The target was a NIPSNAP family containing protein from Pseudomonas.

Target sequence: MITCHVKYIVDPFQLPAFEAYSRQWIGLVTRMGGQHHGYFLPAEGANNIAYCLFSFPSLAAYEQYRRQAETDPECIAAVATATEQRFILSYERSFLKPLLG

Starting minibinder: SLSDEEQFAILFEAFKLYAKLLPEMIASARRILEAEGRGDKAAELFERLITAASKGDEKTAYKVRREIQRKTGMSLSEVVAVLRKTVRDRMPQ

Predicted structure:
């Protein structure tokens, strides 16, 4: 089991747009075989940092999800919206071993 | 599973949708080609292909795709792979 962690720097004046994007990607990752653990949005402290966590059985399974996403019209359209509105300013992707109790 | 022709058609539409990121897409394609050991000739041809696709110019895009294959020896599968990786670079997750 491998967990993908994404840290987003978001436009704090466009959080509703980022929330809509996040809801789409929970569904898209799940449809492509991932276990989504959710998005974590600004609450206290910094107003422009968000995270998501989702898992696949292996890095090979994650790679297959990325291969599917490259030609998935819904994934393409979701990124097009983020591109047009520029609510994601930067991001960092990391892969972690889950330890869940 | 999708054929190489079907994937190309989808990727053409993606480049059209991502037209505002044309410089970033060209830069990504160049980095991918350099990592695969392809020369400046391939990079120039892929820039023309992606530029045509971003404008919705299907005729020019298909013409340049054939030119890439002829001048670099790349298969359609190899051309599509570069385009797929370019689109992947636009996806945060």
């Amino acid at each position: 089991m491998i967990t993908c962690h994404v840290k987003y720097i978001v436009d704090p004046f466009q959080l509703p747009a980022f929330e809509a994007y996040s809801r789409q990607w929970i569904g898209l990752v799940t449809r492509m075989g991932g276990q989504h653990h959710g998005y974590f949005l600004p609450a206290e402290g910094a107003n422009n940092i968000a995270y998501c966590l989702f898992s696949f059985p292996s890095l090979a399974a994650y790679e297959q999800y990325r291969r599917q996403a490259e030609t998935d019209p819904e994934c393409i359209a979701a990124v097009a919206t983020a591109t047009e509105q520029r609510f994601i300013l930067s991001y960092e992707r990391s892969f972690l071993k889950p330890l869940l109790g | 599973s999708l054929s190489d022709e079907e994937q190309f058609a989808i990727l053409f539409e993606a480049f059209k949708l991502y037209a505002k990121l044309l410089p970033e897409m060209i830069a990504s394609a160049r980095r991918i080609l350099e990592a695969e050991g392809r020369g400046d000739k391939a990079a120039e041809l892929f820039e023309r292909l992606i530029t045509a696709a971003s404008k919705g110019d299907e005729k020019t895009a298909y013409k340049v795709r054939r030119e890439i294959q002829r001048k670099t020896g790349m298969s359609l599968s190899e051309v599509v792979a570069v385009l797929r990786k370019t689109v992947r670079d636009r996806m945060p997750q």

All structures and binding effects below came from model predictions, and experiments might show something different.

## Candidate 1

With Ile10→Arg + Leu11→Ala + Tyr18→Pro + Val87→Ala, the binder was predicted to bind far more weakly than the starting design and could not be placed reliably. Its Ile10 and Leu11 had rested against target Thr71, Val87 against target Glu70, and Tyr18 against target Ile76, Val79 and Ala80. The mutations probably stripped away nonpolar packing, and proline may also have distorted the first helix.

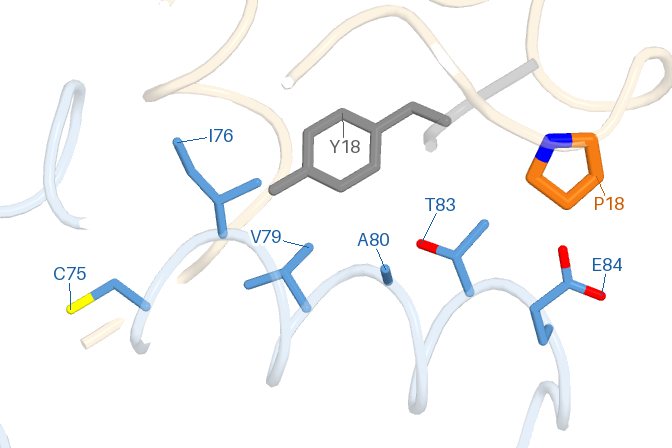
Tyr18→Pro is overlaid on the earlier pose near target Ile76, Val79 and Ala80, with the old side chain gray, the new one orange and target residues blue. Here and below, any dashes link polar atoms that lie close in one sampled model; the text counts only contacts that most of the models share.

## Candidate 2

Tyr18→Glu + Arg84→Tyr + Gln93→His gave far weaker predicted binding, with no dependable pose. Glutamate would put a charge on the nonpolar patch that binder Tyr18 had covered, and tyrosine could not reproduce the salt bridge from binder Arg84 to target Glu70. The binder's terminal Gln93 had hydrogen-bonded to target Tyr8 and Tyr21, so three separate contact sites were altered.

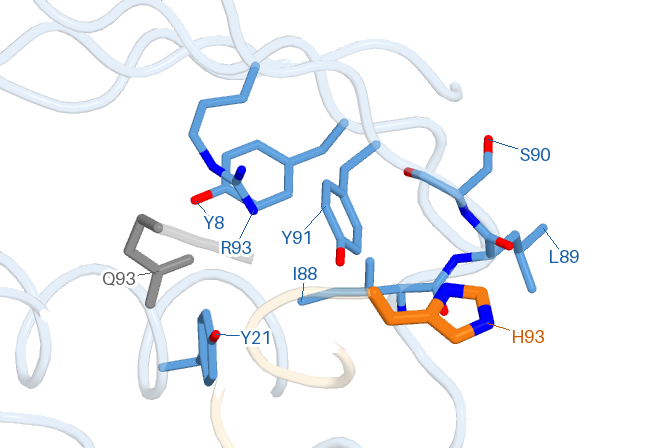
Gln93→His is overlaid on the earlier pose near target Tyr8, Tyr21 and Arg93.

## Candidate 3

The candidate carrying Tyr18→Phe + Lys63→Arg + Ala81→Asp + Arg90→Asn was predicted to bind more tightly and became the best design so far. Binder Phe18 still covered target Ile76, Val79 and Ala80, although the hydroxyl's hydrogen bond to the Ile76 backbone was gone. Binder positions 63 and 81 made no lasting contact, and Asn90 only grazed the target.

The binder's tail also adjusted. Met91 exchanged target Glu70 and Ile76 for Trp25, Pro92 gained target Val79 and Ile88, and Gln93 lost its side-chain hydrogen bond to target Tyr8. This repacking may have helped, but no single mutation could be credited.

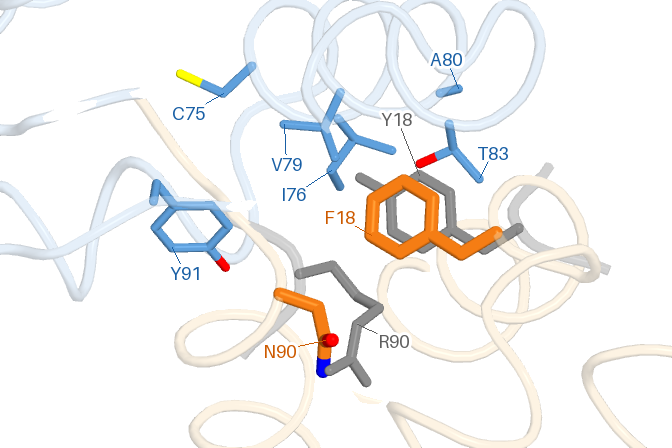
Tyr18→Phe and Arg90→Asn are shown with target Ile76, Val79, Ala80 and Tyr91.

## Candidate 4

Predicted binding was far weaker after Arg84→Thr + Arg88→Ser + Asp89→Glu, and the placement was uncertain. Both binder arginines had formed salt bridges with target Glu70, and Arg88 another with target Glu63. Short, neutral side chains could supply neither the charge nor the reach, a likely cause of the decline. Binder Asp89 had bonded to target Tyr91 through its backbone, which glutamate could in principle also do.

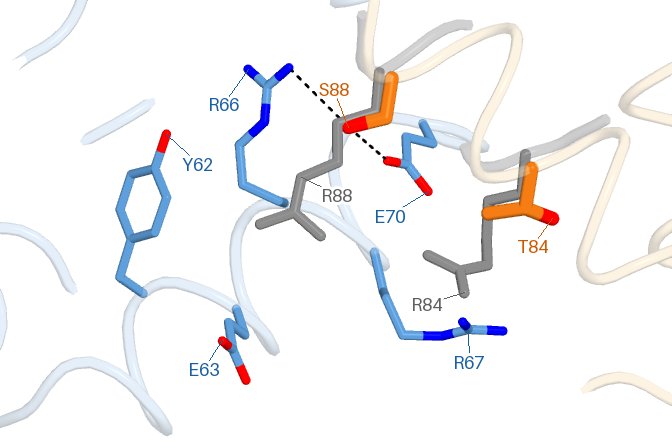
Arg88→Ser and Arg84→Thr are shown with target Glu63, Arg66, Arg67 and Glu70.

## Candidate 5

Ile10→Leu + Lys20→Leu + Asp89→Pro was predicted to bind far more weakly than the best design so far. Binder residue 10 moved from target Thr71 to Pro73, Glu74 and Ala77, while binder Phe18 lost target Ile76 and Val79. The binder's Pro89 now lay against those two residues, replacing a backbone hydrogen bond to target Tyr91, and its Leu20 lacked lysine's salt bridge to target Glu84. The new contacts apparently did not compensate for the displaced helix packing.

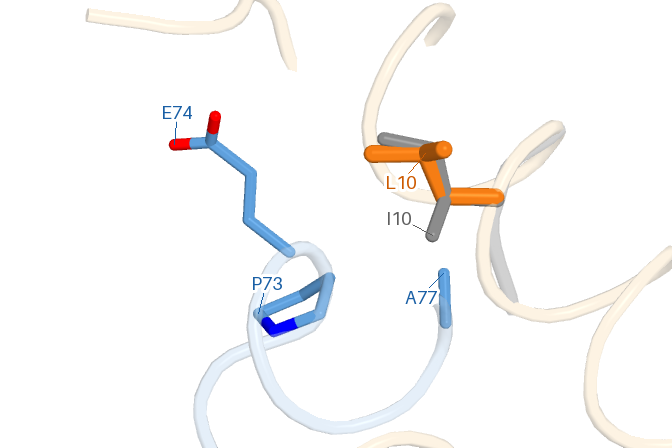
Ile10→Leu is shown near target Pro73, Glu74 and Ala77, with the old binder overlaid on the new pose.

## Candidate 6

For Leu11→Ile + Lys20→Glu + Arg84→Glu + Arg88→Met, binding was predicted to be much weaker, and no clear arrangement emerged. Binder positions 20 and 84 had paired with target Glu84 and Glu70, respectively, so reversing their charges probably turned attraction into repulsion. Methionine also removed the charge behind binder Arg88's salt bridges, while isoleucine reshaped a contact with target Thr71.

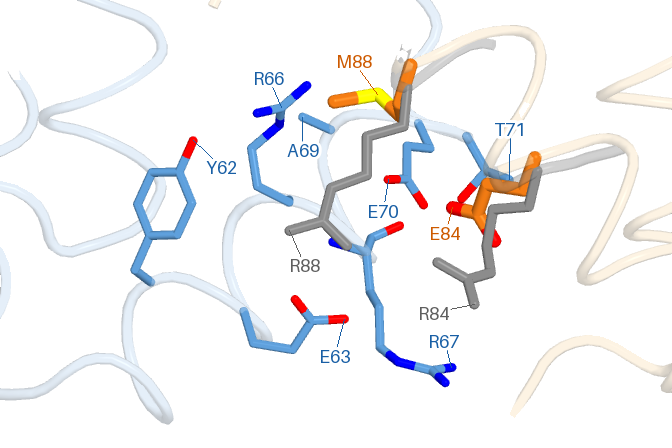
Arg88→Met and Arg84→Glu are overlaid on the earlier pose near target Glu63, Arg67 and Glu70.

## Candidate 7

Asp4→Leu + Lys20→Pro + Ala53→Ser left predicted binding essentially unchanged and was not carried forward. Binder positions 4 and 53 had no persistent target contact. In the binder's loop, Pro20 lay against target Thr83, giving up lysine's salt bridge and hydrogen bond to target Glu84 but also its unfavorable proximity to target Arg86. That salt bridge therefore seemed dispensable.

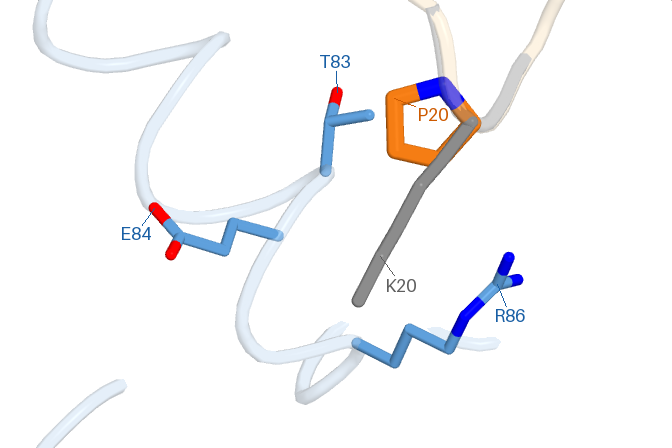
Lys20→Pro is shown with target Thr83, Glu84 and Arg86.

## Candidate 8

Far weaker binding was predicted for Leu21→Glu + Val87→Ile + Pro92→Ser, which had no well-defined position on the target. Binder Pro92 had fitted against target Val79, Ile88 and Tyr91, and serine would offer less nonpolar surface and a looser backbone. Glutamate added charge where binder Leu21 had met target Thr83. Binder Val87 had only brushed target Glu70, so its replacement was a less obvious cause.

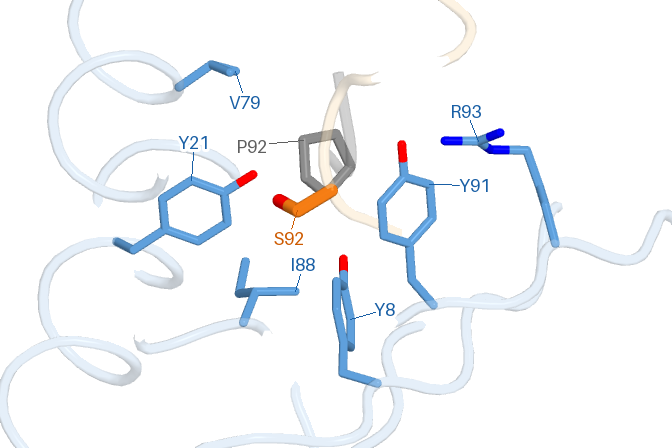
Pro92→Ser is overlaid on the earlier pose near target Val79, Ile88 and Tyr91.

## Candidate 9

Arg88→Tyr + Asn90→Leu + Gln93→Met was predicted to weaken binding greatly, leaving the pose unresolved. Binder Asn90 had been marginal, but Gln93 had hydrogen-bonded to target Tyr62, Tyr65, Arg66 and Arg93, and through its backbone to target Tyr8, Tyr21 and Tyr39. Methionine is similar in length but lacks the amide, and probably could not sustain this network. The salt bridges of binder Arg88 were removed as well.

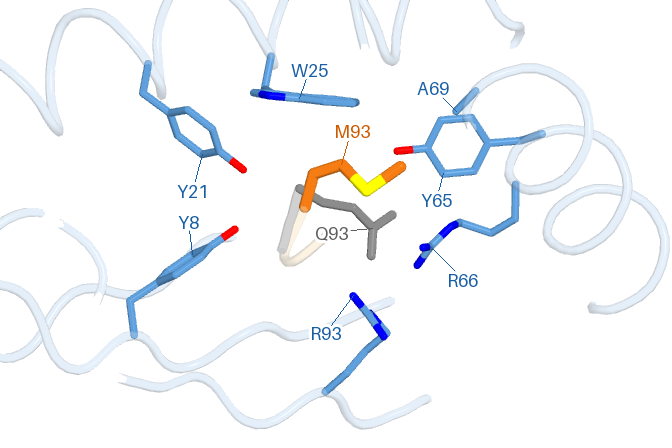
Gln93→Met is shown with target Tyr8, Tyr21, Trp25, Tyr65 and Arg66.

## Candidate 10

With Lys20→Ser + Leu21→Glu + Arg88→Met, the binder was predicted to bind much more weakly, in a shifted pose. Its Met88 lay against target Ala69, Glu70, Cys75, Ile76 and Val79 instead of forming salt bridges. Binder Glu21 paired with target Arg93, while Ser20 made no steady contact. The first helix lost its contacts from positions 10, 11 and 14 to target Thr71 and Ile76, suggesting that the new interactions came at the expense of better ones.

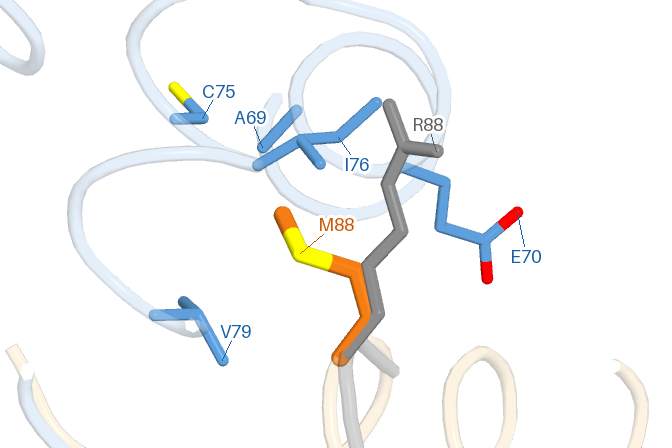
Arg88→Met is shown near target Ala69, Glu70, Cys75, Ile76 and Val79, with the old binder overlaid on the new pose.

## Candidate 11

Tighter binding was predicted for Phe12→His + Ala53→Ser + Thr86→Val, and this became the best design so far. None of these binder positions contacted the target consistently, before or after, so the contacts did not explain the gain. An effect on the binder's own fold was possible, since valine, for example, is more hydrophobic than the similarly shaped threonine.

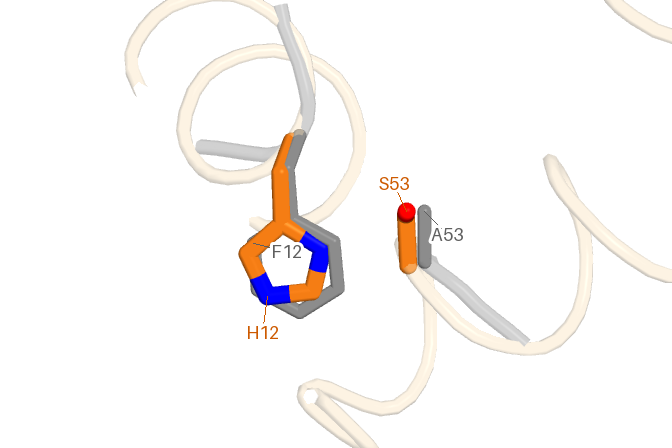
Phe12→His and Ala53→Ser are shown, with no target residue near enough to be drawn.

## Candidate 12

Phe18→Met + Asp81→Tyr + Gln93→Tyr produced far weaker predicted binding. Binder Met18 retained target Val79 but lost Ile76 and Ala80, and Tyr81 made no stable contact where aspartate had skimmed target Arg67. Binder Tyr93 still lay against target Trp25, Tyr65 and Arg66, yet glutamine's network gave way to a backbone hydrogen bond with target Arg93. Filling this site was apparently not enough without matching its polar groups, although the reduced packing at position 18 may also have mattered.

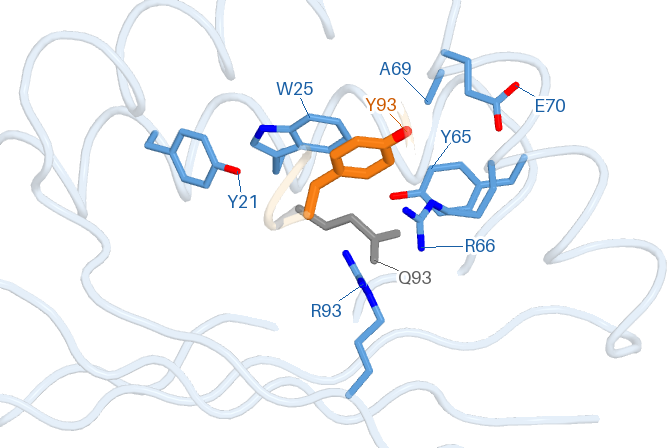
Gln93→Tyr is shown with target Trp25, Tyr65, Arg66, Ala69 and Arg93.

## Candidate 13

Lys20→Pro + Glu58→Lys + Lys71→Arg was predicted to bind more tightly and took over as the best design so far. Binder Pro20 again traded lysine's bonds with target Glu84 for packing against Thr83, and binder Gln7 lost contact with target Thr71. Binder positions 58 and 71 had no regular target partners. Because the same proline had accompanied no change in candidate 7, the gain may have depended on the other mutations or the altered background, and the contacts alone did not account for it.

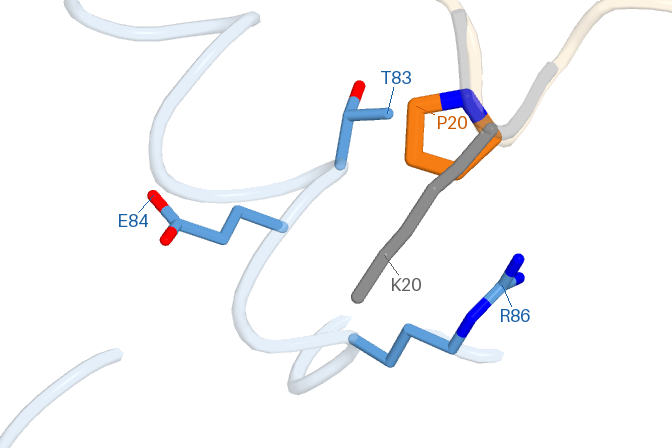
Lys20→Pro is shown beside target Thr83, Glu84 and Arg86.

## Candidate 14

After Arg88→Glu + Met91→Val + Pro92→Ile + Gln93→Leu, predicted binding was far weaker and no trustworthy pose remained. Binder Glu88 would face its former salt-bridge partner, target Glu63, with a like charge. Valine was probably too short to reproduce binder Met91's packing against target Trp25, Ala69, Cys75 and Val79. The tail also lost proline's rigidity and glutamine's hydrogen-bonding amide.

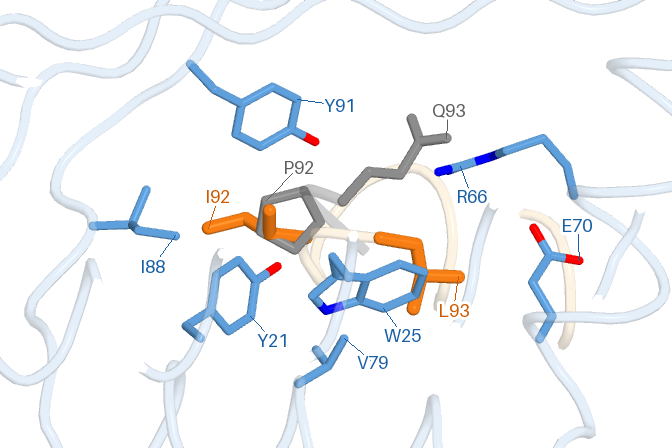
Gln93→Leu and Pro92→Ile are shown with target Tyr21, Trp25, Ile88 and Tyr91.

## Candidate 15

The combination Leu17→Lys + Asp81→Ala + Gln93→His was predicted to bind much more weakly. Binder Lys17 scarcely reached target Ala80, against which leucine had packed, and Ala81 lost the salt bridge that aspartate had by then formed with target Arg67. Binder His93 hydrogen-bonded to target Tyr8 and Tyr21 but no longer to Tyr39 or Tyr65, and binder Met91 left target Trp25 while gaining Ile76. Histidine thus seemed only a partial substitute for glutamine.

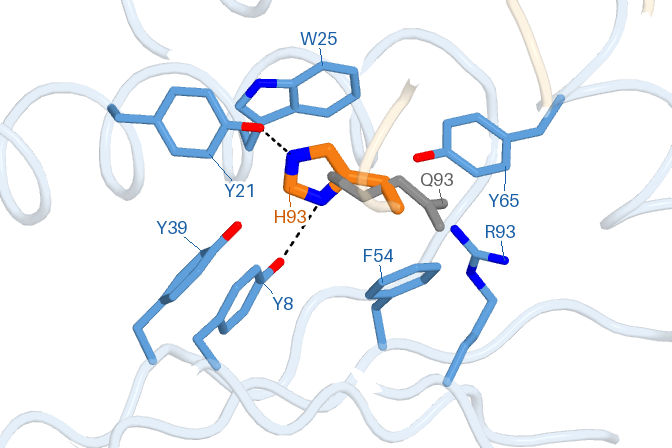
Gln93→His is shown with target Tyr8, Tyr21, Trp25, Tyr39 and Tyr65.

## Candidate 16

Phe18→Arg + Arg84→Lys + Gln93→Trp lowered predicted binding sharply, with no convincing placement. Arginine brought charge to the nonpolar patch under binder position 18, and tryptophan may have crowded the terminal site. Lysine kept the charge at binder position 84, but might not have matched arginine's combination of a salt bridge to target Glu70 and a hydrogen bond to the target Arg67 backbone.

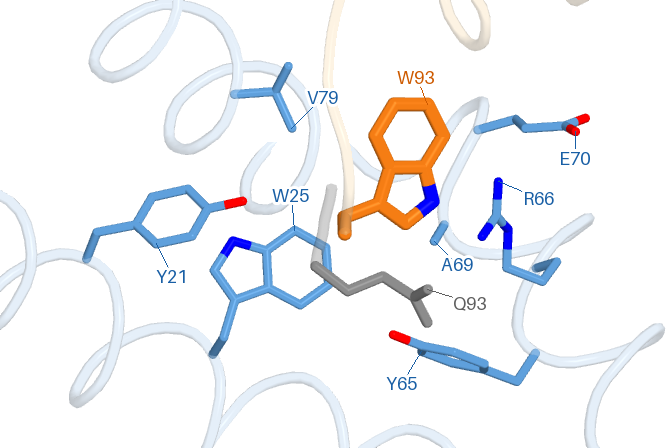
Gln93→Trp is shown with target Tyr21, Trp25, Tyr65 and Arg66.

## Candidate 17

Binding was predicted to be far weaker with Pro20→Thr + Val87→Lys + Gln93→Val, and the binder's position was ambiguous. Its Pro20 had rested on target Thr83 and its Val87 on target Glu70. Lysine might have paired with that glutamate, but no such bond could be established. Valine lacked both the reach and the polarity of binder Gln93, a plausible source of the loss.

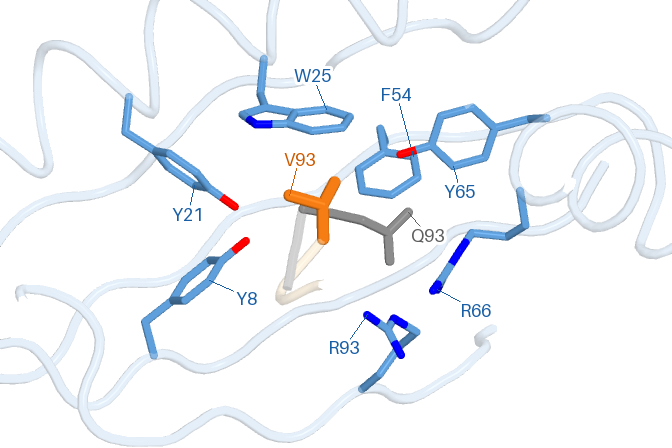
Gln93→Val is shown with target Tyr8, Tyr21, Trp25 and Tyr65.

## Candidate 18

Leu2→Val + Leu11→Phe + Arg88→Ile + Asp89→Asn was predicted to bind far more weakly, and the binder shifted. Its Ile88 lost the salt bridge to target Glu63 and packed against Ala69, Glu70, Ile76 and Val79, while binder Asn89 hydrogen-bonded to target Arg66 and Glu70. Binder Val2 and Phe11 lost touch with target Thr71, and Ile10, Ala14 and Leu17 also lost their contacts. As in candidate 10, a nonpolar residue 88 accompanied displacement of the first helix, suggesting that arginine helped to set the orientation.

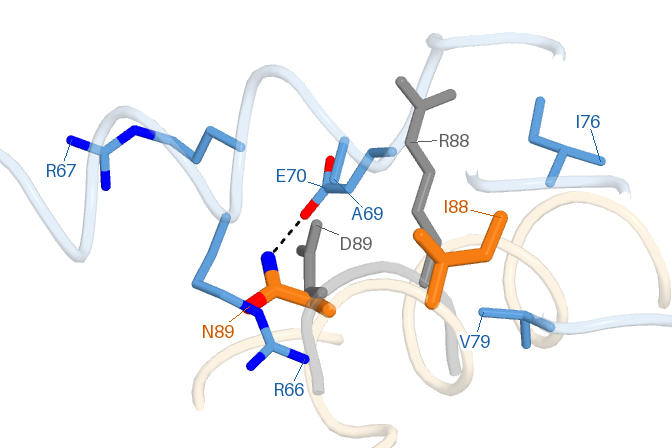
Arg88→Ile and Asp89→Asn are shown near target Arg66, Glu70, Ile76 and Val79, with the old binder overlaid on the new pose.

## Candidate 19

For Ile10→Tyr + Phe18→Tyr + Arg88→Tyr, much weaker binding was predicted, without a reliable pose. Tyrosine added bulk where binder Ile10 had met target Thr71 and removed the charge that paired binder Arg88 with target Glu63. These were likelier causes than the return to Tyr18, which the starting design had accommodated.

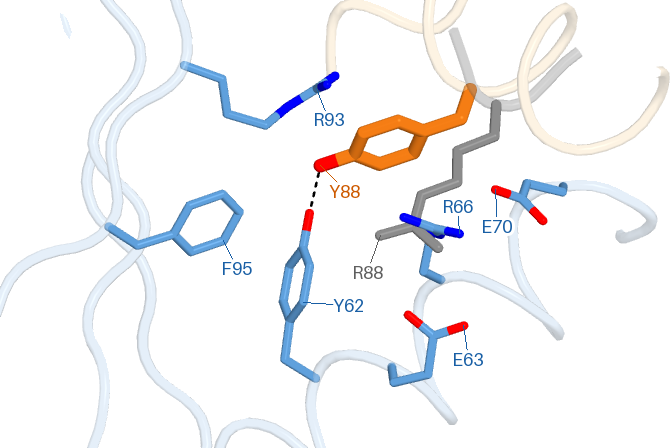
Arg88→Tyr is shown with target Tyr62, Glu63, Arg66 and Glu70.

## Final design and target preferences

The best design overall was candidate 13, which also carried the mutations of candidates 3 and 11. It was predicted to bind far more tightly than the starting design, with a confidently modelled interface.

Final sequence: SLSDEEQFAILHEAFKLFAPLLPEMIASARRILEAEGRGDKAAELFERLITASSKGDKKTAYRVRREIQRRTGMSLSEVVDVLRKVVRDNMPQ

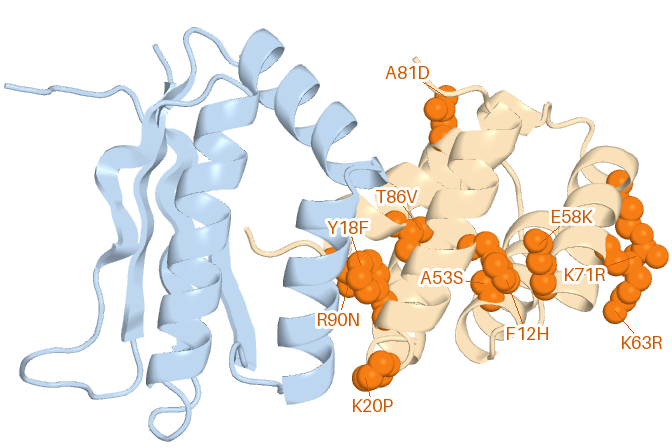
The final complex is shown with the target pale blue, the binder pale orange and side chains differing from the start as orange spheres.

Because mutations always came in groups, preferences at single positions remained inferences. The predictions favored a nonpolar face on the binder's first helix: Ile10 and Leu11 against target Thr71, a small Ala14 against target Ile76, Leu17 against target Ala80, and an aromatic ring, best represented by Phe18, over target Ile76, Val79 and Ala80. Binder Pro20 and Leu21 extended this face to target Thr83.

On the binder's last helix, they favored long, positive side chains, with Arg84 pairing with target Glu70 and Arg88 with target Glu63, supported by Asp81 opposite target Arg67. In the tail, they favored a long, nonpolar Met91 against target Trp25, Cys75 and Val79, a rigid Pro92 against target Ile88 and Tyr91, and Gln93 hydrogen-bonding within the target's tyrosine-rich site.

The changes to avoid, according to these predictions, were charge on the nonpolar face, proline at binder positions 18 or 89, and replacement of binder Arg84, Arg88 or Gln93. Every candidate that replaced one of those three was predicted to bind far more weakly.